# Recognition of a peroxiredoxin by a helical minibinder

The target is peroxiredoxin from Caldimonas thermodepolymerans.

Target sequence: MSQDPRELVVLVTRGTDHELSSVAFTIACGGITAGLKVTAFLTSAAVDLVRRNAADMAHVPPLDPLRQLMTDFMARGGTIIACPPCVKASGYTQADFIDGVEVAGASVIHEKFRNGAASLSF

Starting binder sequence: NDERLRRARFSLYDEMSALFRKKLSKKAFRRTKRMARRGLRLYRLSRTERLRRQFRFMMKNLRRYYRRYVREKGEKGDRELDRLFKEAQ

Here is the predicted structure of the unmutated complex.
Amino acid sequence: MSQDPRELVVLVTRGTDHELSSVAFTIACGGITAGLKVTAFLTSAAVDLVRRNAADMAHVPPLDPLRQLMTDFMARGGTIIACPPCVKASGYTQADFIDGVEVAGASVIHEKFRNGAASLSF
Amino acid sequence: NDERLRRARFSLYDEMSALFRKKLSKKAFRRTKRMARRGLRLYRLSRTERLRRQFRFMMKNLRRYYRRYVREKGEKGDRELDRLFKEAQ
Repeated sequence: MSQDPRELVVLVTRGTDHELSSVAFTIACGGITAGLKVTAFLTSAAVDLVRRNAADMAHVPPLDPLRQLMTDFMARGGTIIACPPCVKASGYTQADFIDGVEVAGASVIHEKFRNGAASLSF
Repeated sequence: NDERLRRARFSLYDEMSALFRKKLSKKAFRRTKRMARRGLRLYRLSRTERLRRQFRFMMKNLRRYYRRYVREKGEKGDRELDRLFKEAQ
């Protein structure tokens, strides 16, 4: 009888220097508001976004500051997943990340797609 | 070489976050200059576009702090900082 919310996967590929990183998390927050279960999957340069203090530098007015967008996203039930090869290639470990970030491979995202998740890429 | 640049990037995230939380002061402004010198050097040593863009982004944020300090404290600009930020473009 319970209906699980439709899932949205937001693929994020850009670093702190790119405005699309803030757009991605704005859209991700909007997805939660719309009643979707939202996962942000971070690859390539985007793993920088979750390194402690890195998002403090990123603010694209009139959007909210990136740190705020990411904090609100997780506080509202959003999941942030960082791609393990990208984390390793960037020289991070879990301890470098803000609290709540998961490190898990793309198989998690592929399972969501097999179950009908929608996706947006940034 | 890239591992050393990677570690330097981590240090700059923390240093810049700490700087931006502080009240504008001449002491904090001097730290901006030291960080800008280091940031330009690391920008020049970067071998990948990803690292160059990250250090340039850090330099851009240091410039915003510098411009705010000059404006709000009524100070004259600093010729070394102006040069450093121009060279990071």

All structures and effects on binding described here are computed, and none has been measured.

## Trial 1

Introduced into the starting binder, R6→L + R53→Y gives a predicted affinity that is severely compromised. In the parent, R6 in helix 1 rests against the target's S90, and R53 in helix 3 forms a salt bridge with the target's D17. Neither replacement carries a charge, and the variant cannot be placed reliably on the target. The lost ion pair is a plausible cause, although both edits may contribute.

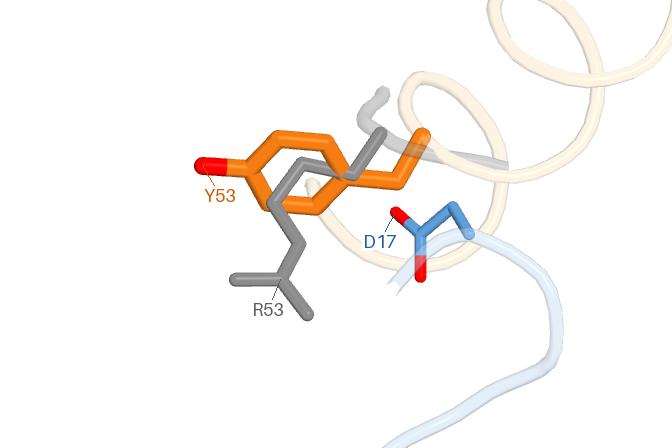
R53→Y beside the target's D17, with the old side chain gray, the new one orange and target residues blue, as in all the close-ups. Each close-up shows one of several predicted models, with close polar atoms joined by dashes; the discussion ignores those that don't recur across predictions.

## Trial 2

F20→V + R21→E + R50→L + R53→P is predicted to destabilize the complex greatly. The parent's R21, R50 and R53 pair with the target's D56, D48 and D17, respectively, while F20 touches the target's M57. The edits remove these positive charges, and proline may also disturb helix 3. No dependable binding arrangement emerges.

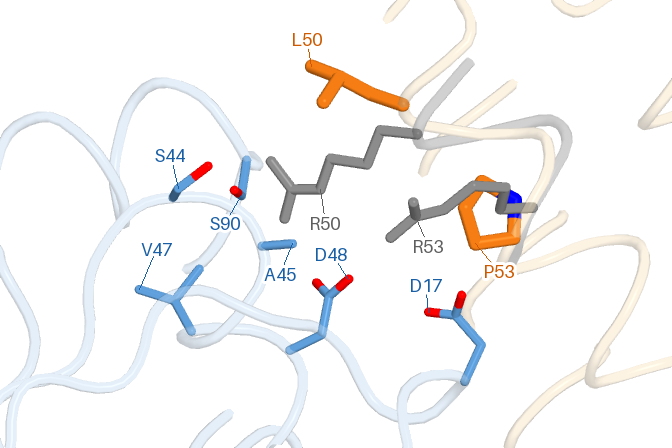
R50→L + R53→P, overlaid on the parent's pose, near the target's D17, A45, D48 and S90.

## Trial 3

The binder bearing R9→E + Y13→Q + R21→F + R53→K is expected to hold the target less well than the parent. Charge reversal at position 9 removes a salt bridge to the target's D48, and K53 only grazes the target's D17. The binder's Q13 hydrogen-bonds to the target's R51, and F21 lies against the target's D56 and R67 without arginine's ion pair. The new contacts apparently do not repay the lost salt bridges.

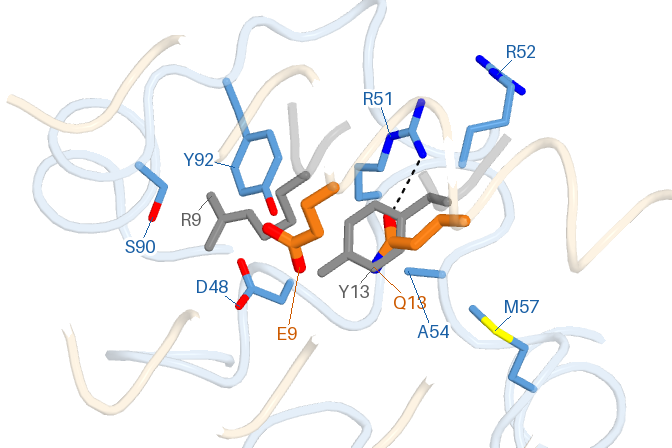
Y13→Q + R9→E with the target's D48, R51, A54 and M57.

## Trial 4

For R9→Y + F10→Q + R53→A + F57→L, the computed verdict is strongly destabilizing. The parent's arginines pair with the target's D48 and D17, its F10 covers the target's R51, G91 and Y92, and its F57 sits among the target's T16, D17, M57 and A58. Charge and aromatic surface change together, and the resulting structure is too uncertain to separate their effects.

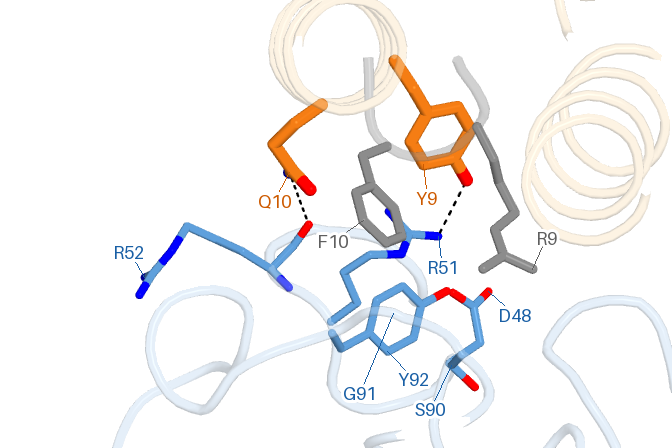
F10→Q + R9→Y near the target's D48, R51, G91 and Y92.

## Trial 5

With R21→E + R53→Y, predicted affinity falls sharply, and the binder finds no well-defined position. Both arginines pair with target aspartates in the parent. Glutamate at position 21 could suit the target's nearby R67, but it would also face the target's D56, while tyrosine cannot balance the charge of the target's D17.

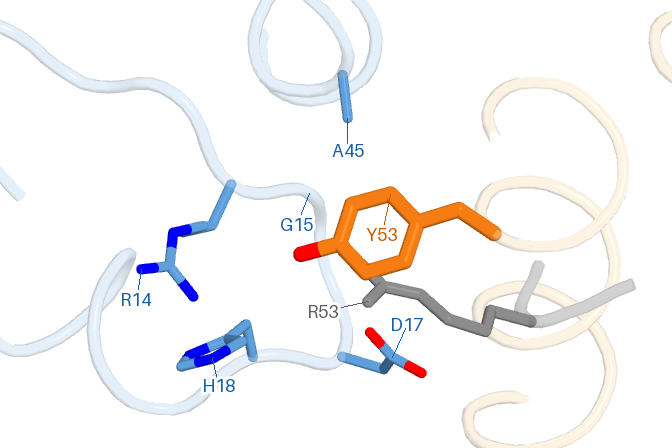
R53→Y with the target's R14, D17, H18 and A45.

## Trial 6

R9→Q + Y13→F + R53→S + F57→I leaves the modelled complex far less stable, with its geometry unresolved. The parent's R9 and R53 salt bridges cannot form with neutral replacements. Position 13 keeps its ring, whereas position 57 trades a flat ring for a branched side chain that may fit the target's T16 and M57 less well.

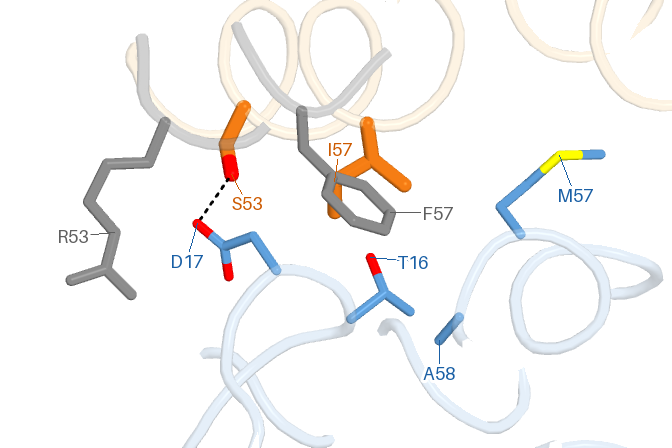
F57→I + R53→S near the target's T16, D17, M57 and A58.

## Trial 7

A binder carrying R9→Y + R21→L + R50→H + N61→F is predicted to adhere much more weakly than the parent. R9 and R50 both engage the target's D48 in the parent, and histidine, shorter and mostly neutral, is probably a poor substitute. The R21 salt bridge also goes, and position 61 gains bulk where it meets the target's M57. No trustworthy structure results.

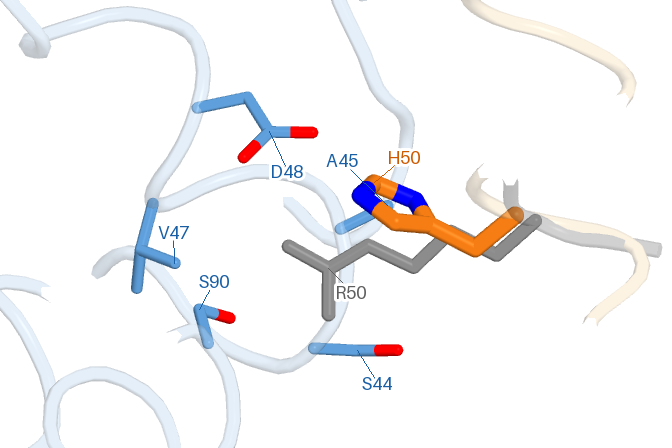
R50→H, superimposed on the parent's pose, beside the target's A45, D48 and S90.

## Trial 8

The prediction for R9→H + M16→G is strongly unfavorable, and the binder's placement is uncertain. The edits take away the arginine that pairs with the target's D48 and the side chain that leans on the target's M57. Glycine also tends to loosen helices, so the damage may extend to helix 1 itself.

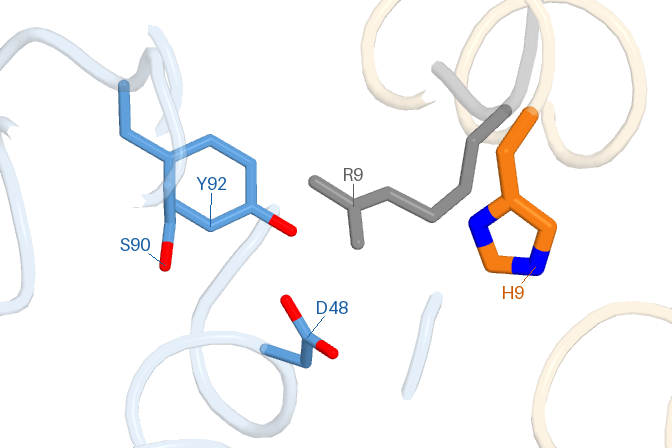
R9→H, overlaid on the parent's pose, with the target's D48, S90 and Y92.

## Trial 9

Introducing Y13→H + R50→I + N61→F + R64→T markedly lowers the predicted affinity. In the parent, Y13 lies on the target's R51 and A54, R50 makes polar bonds to the target's D48 and S90, and N61 and R64 border the target's M57. Isoleucine can make neither of R50's bonds, but without a credible complex no single edit can be blamed.

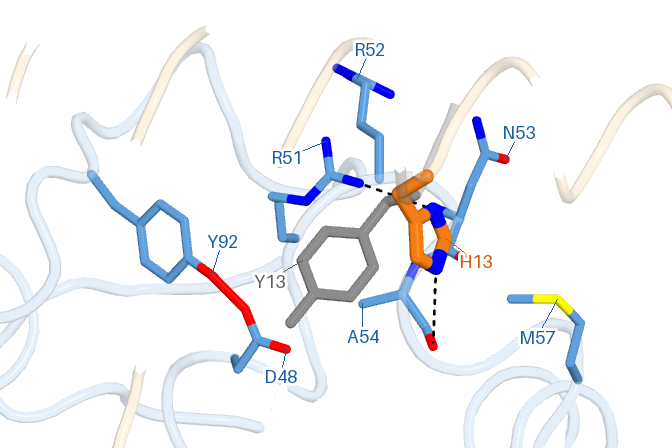
Y13→H near the target's R51, A54 and M57.

## Trial 10

F10→N + N61→A is predicted to stabilize the complex, and this variant becomes the parent. N10 still touches the target's R51 but gives up the phenylalanine's contacts with the target's G91 and Y92. The binder's R9 leaves the target's D48 to lie on Y92, and its R6 hydrogen-bonds to the target's A89 backbone. The binder's Q54 switches its hydrogen bond from the target's T16 to D48.

A61 keeps the contact with the target's M57 using a small, helix-favoring side chain. The smaller residues may let their neighbors settle more favorably, although neither edit is tested alone.

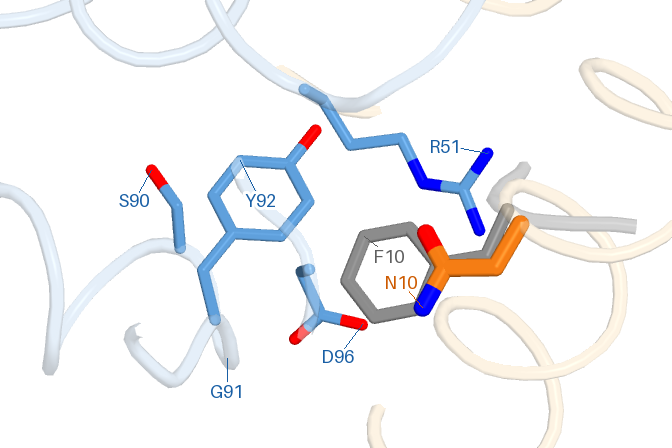
F10→N with the target's R51, S90, G91 and Y92.

## Trial 11

The variant with S17→D + R64→Y is expected to grip the target far less well than the new parent, and its orientation is indeterminate. The parent's S17 hydrogen-bonds to the target's N53 and D56, so aspartate here would bring like charges together. Tyrosine at position 64 also replaces an arginine that bonds to the target's M57 backbone.

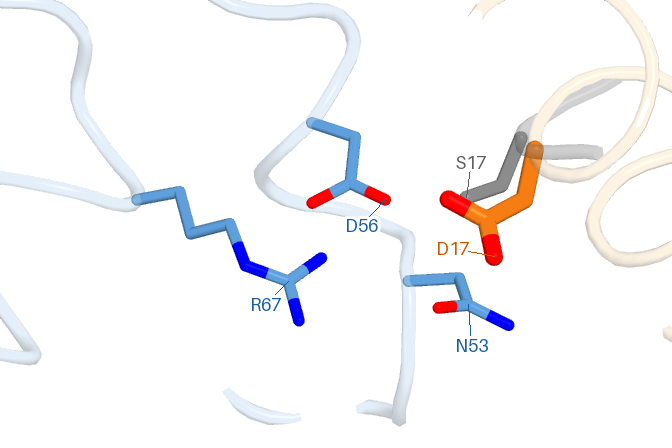
S17→D, placed on the parent's pose, near the target's N53, D56 and R67.

## Trial 12

N10→Y + S17→Q + R21→D + F57→M is computed to be highly destabilizing. Positions 10 and 17 grow larger where they meet the target's R51 and N53, position 21 turns acidic near the target's D56, and position 57 loses the ring that spans two target loop regions. Crowding, repulsion and poorer packing are all possible, and no reliable model distinguishes them.

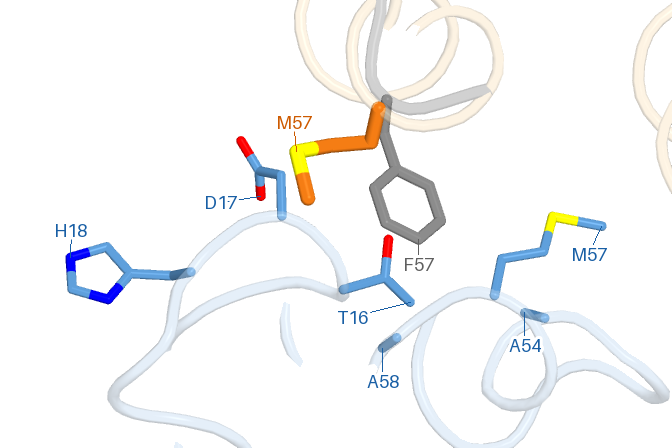
F57→M, overlaid on the parent's pose, among the target's T16, D17, M57 and A58.

## Trial 13

D14→Q + R50→Q reduces the predicted affinity. The parent's D14 forms a salt bridge with the target's R51 and a hydrogen bond with the target's N53, whereas Q14 makes no lasting contact. Q50 touches the target's A89 and S90 but loses arginine's hydrogen bond to S90. The binder's R53 picks up a salt bridge with the target's D48, apparently too little to compensate.

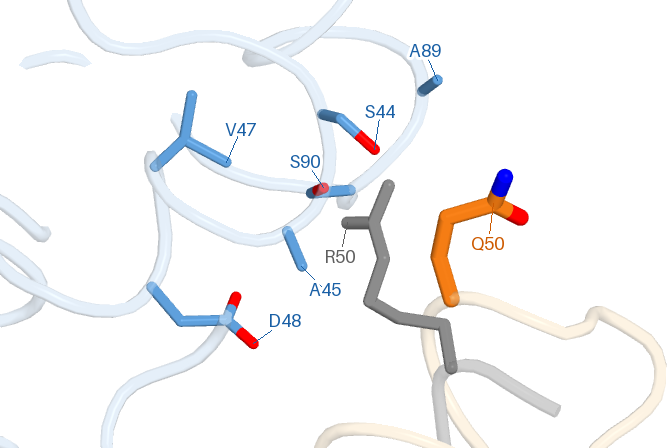
R50→Q with the target's A45, D48, A89 and S90.

## Trial 14

R9→F + L12→I + D14→H + R64→P greatly weakens the modelled complex, leaving no convincing arrangement. Phenylalanine cannot reproduce R9's hydrogen bonds to the target's S90 backbone and Y92, and histidine lacks the negative charge that suits the target's R51. Position 12 is peripheral, but proline at 64 may distort helix 3.

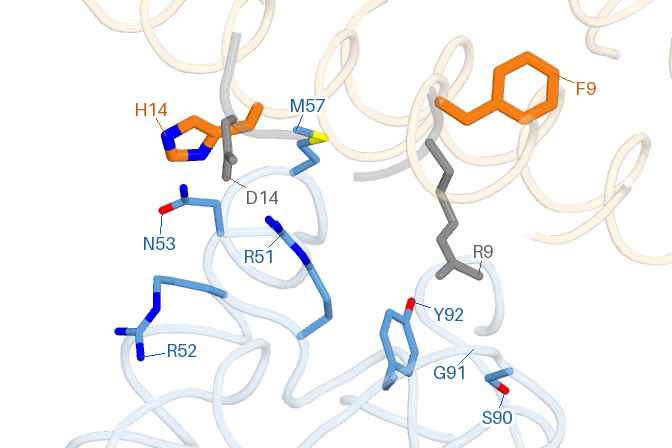
R9→F + D14→H, superimposed on the parent's pose, near the target's R51, N53, S90 and Y92.

## Trial 15

The binder bearing D14→N + F20→Y + R21→F + R64→Q is predicted to bind less tightly than the parent. N14 hydrogen-bonds to the target's R51 and N53 but cannot form an ion pair, which suggests that aspartate's charge matters as well as its shape. Y20 and F21 rest on the target's M57 and D56, respectively, while Q64 loses the bond to the target's M57 backbone, another possible cost.

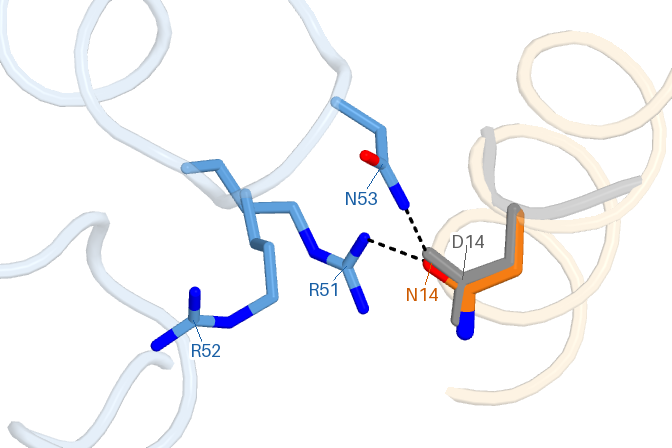
D14→N beside the target's R51, R52 and N53.

## Trial 16

For D2→I + M16→V + S17→A + F20→Y, the computed verdict is stabilizing, and all these edits pass into the next parent. V16 maintains contact with the target's M57. A17 gives up serine's hydrogen bonds but stays against the target's N53, which gains a hydrogen bond from the binder's R21. Neither I2 nor Y20 touches the target consistently. Alanine may steady the helix and make room for R21, but the contacts do not clearly account for the gain.

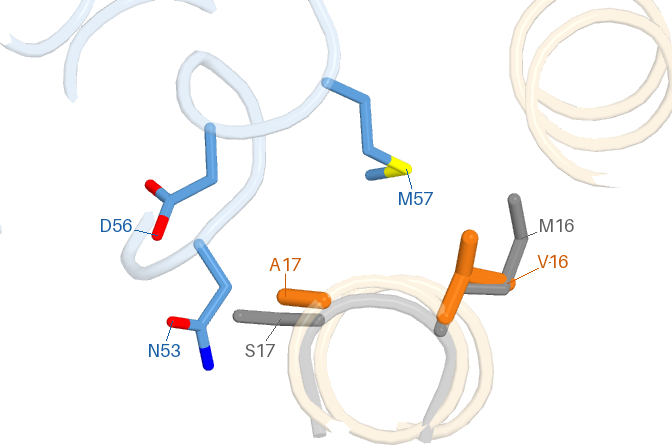
S17→A + M16→V with the target's N53, D56 and M57.

## Trial 17

With R9→Y + Y13→W + D14→Y + R21→K, predicted affinity drops steeply and the binder shifts on the target. W13 adds contacts with the target's M57 and R52 backbone, and Y14 hydrogen-bonds to the target's D96. However, the salt bridges to the target's R51 and D56 disappear, as does R9's bond to the target's S90 backbone. The added aromatic surface seems a poor exchange for these polar links.

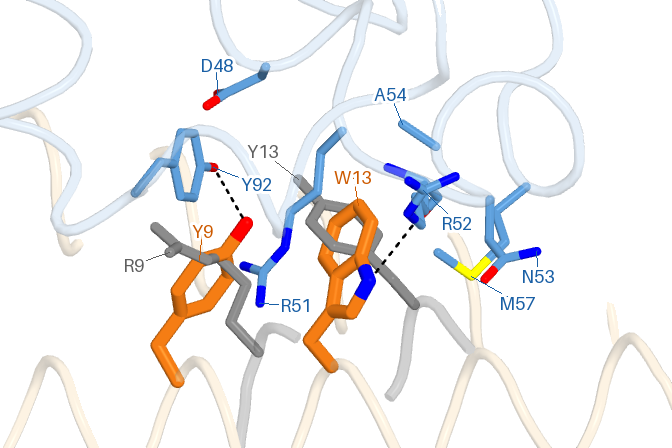
Y13→W + R9→Y near the target's R51, R52, M57 and Y92.

## Trial 18

K60→R + R68→K leaves the predicted stability of the complex essentially unchanged, and the parent is retained. Both edits conserve charge at helix 3 positions that make no persistent target contact before or after. The binder's R6 slips off the target's S90, with little apparent consequence.

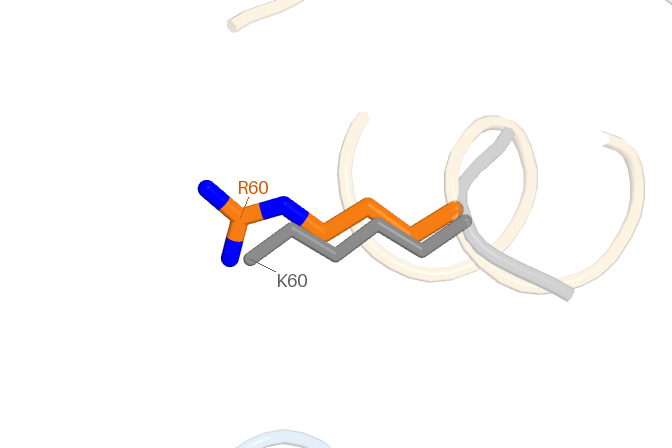
K60→R, with no target residue near enough to be drawn.

## What the target asks of a binder

The best design is the variant from trial 16, which carries D2→I + F10→N + M16→V + S17→A + F20→Y + N61→A. It is predicted to bind far better than the starting binder, with a confidently modelled interface.

Final binder sequence: NIERLRRARNSLYDEVAALYRKKLSKKAFRRTKRMARRGLRLYRLSRTERLRRQFRFMMKALRRYYRRYVREKGEKGDRELDRLFKEAQ

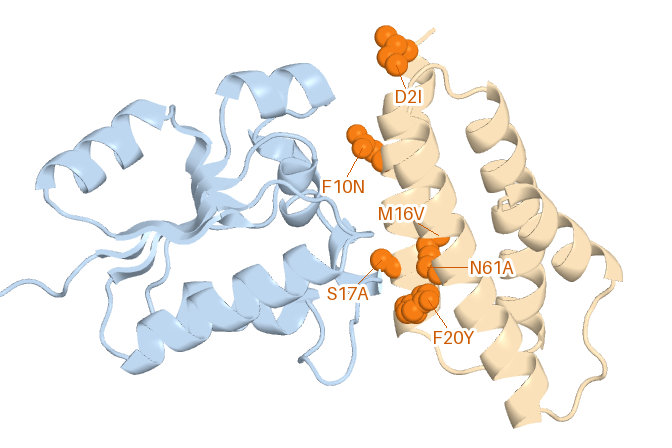
The final complex, with the target pale blue, the binder pale orange and the side chains that differ from the start shown as orange spheres.

The predictions favor complementary charges on helices 1 and 3. The binder's R21, R50 and R53 pair with the target's D56, D48 and D17, respectively, and its D14 pairs with the target's R51. Hydrogen bonds extend this network, from the binder's R6, R9 and R64 to the target's backbone at A89, S90 and M57, and from its Q54 to the target's D48.

Aromatic rings suit two binder positions, with Y13 on the target's R51 and A54, and F57 among the target's T16, D17, M57 and A58. Elsewhere the models favor compact side chains: N10 against the target's R51, A17 against its N53, and V16 and A61 against its M57.

The predictions argue against neutralizing or reversing the paired charges, placing acids near the target's D56, putting glycine or proline in the contact helices, and trading polar links for bulk. Because every trial combines edits, these preferences are inferred from groups of changes.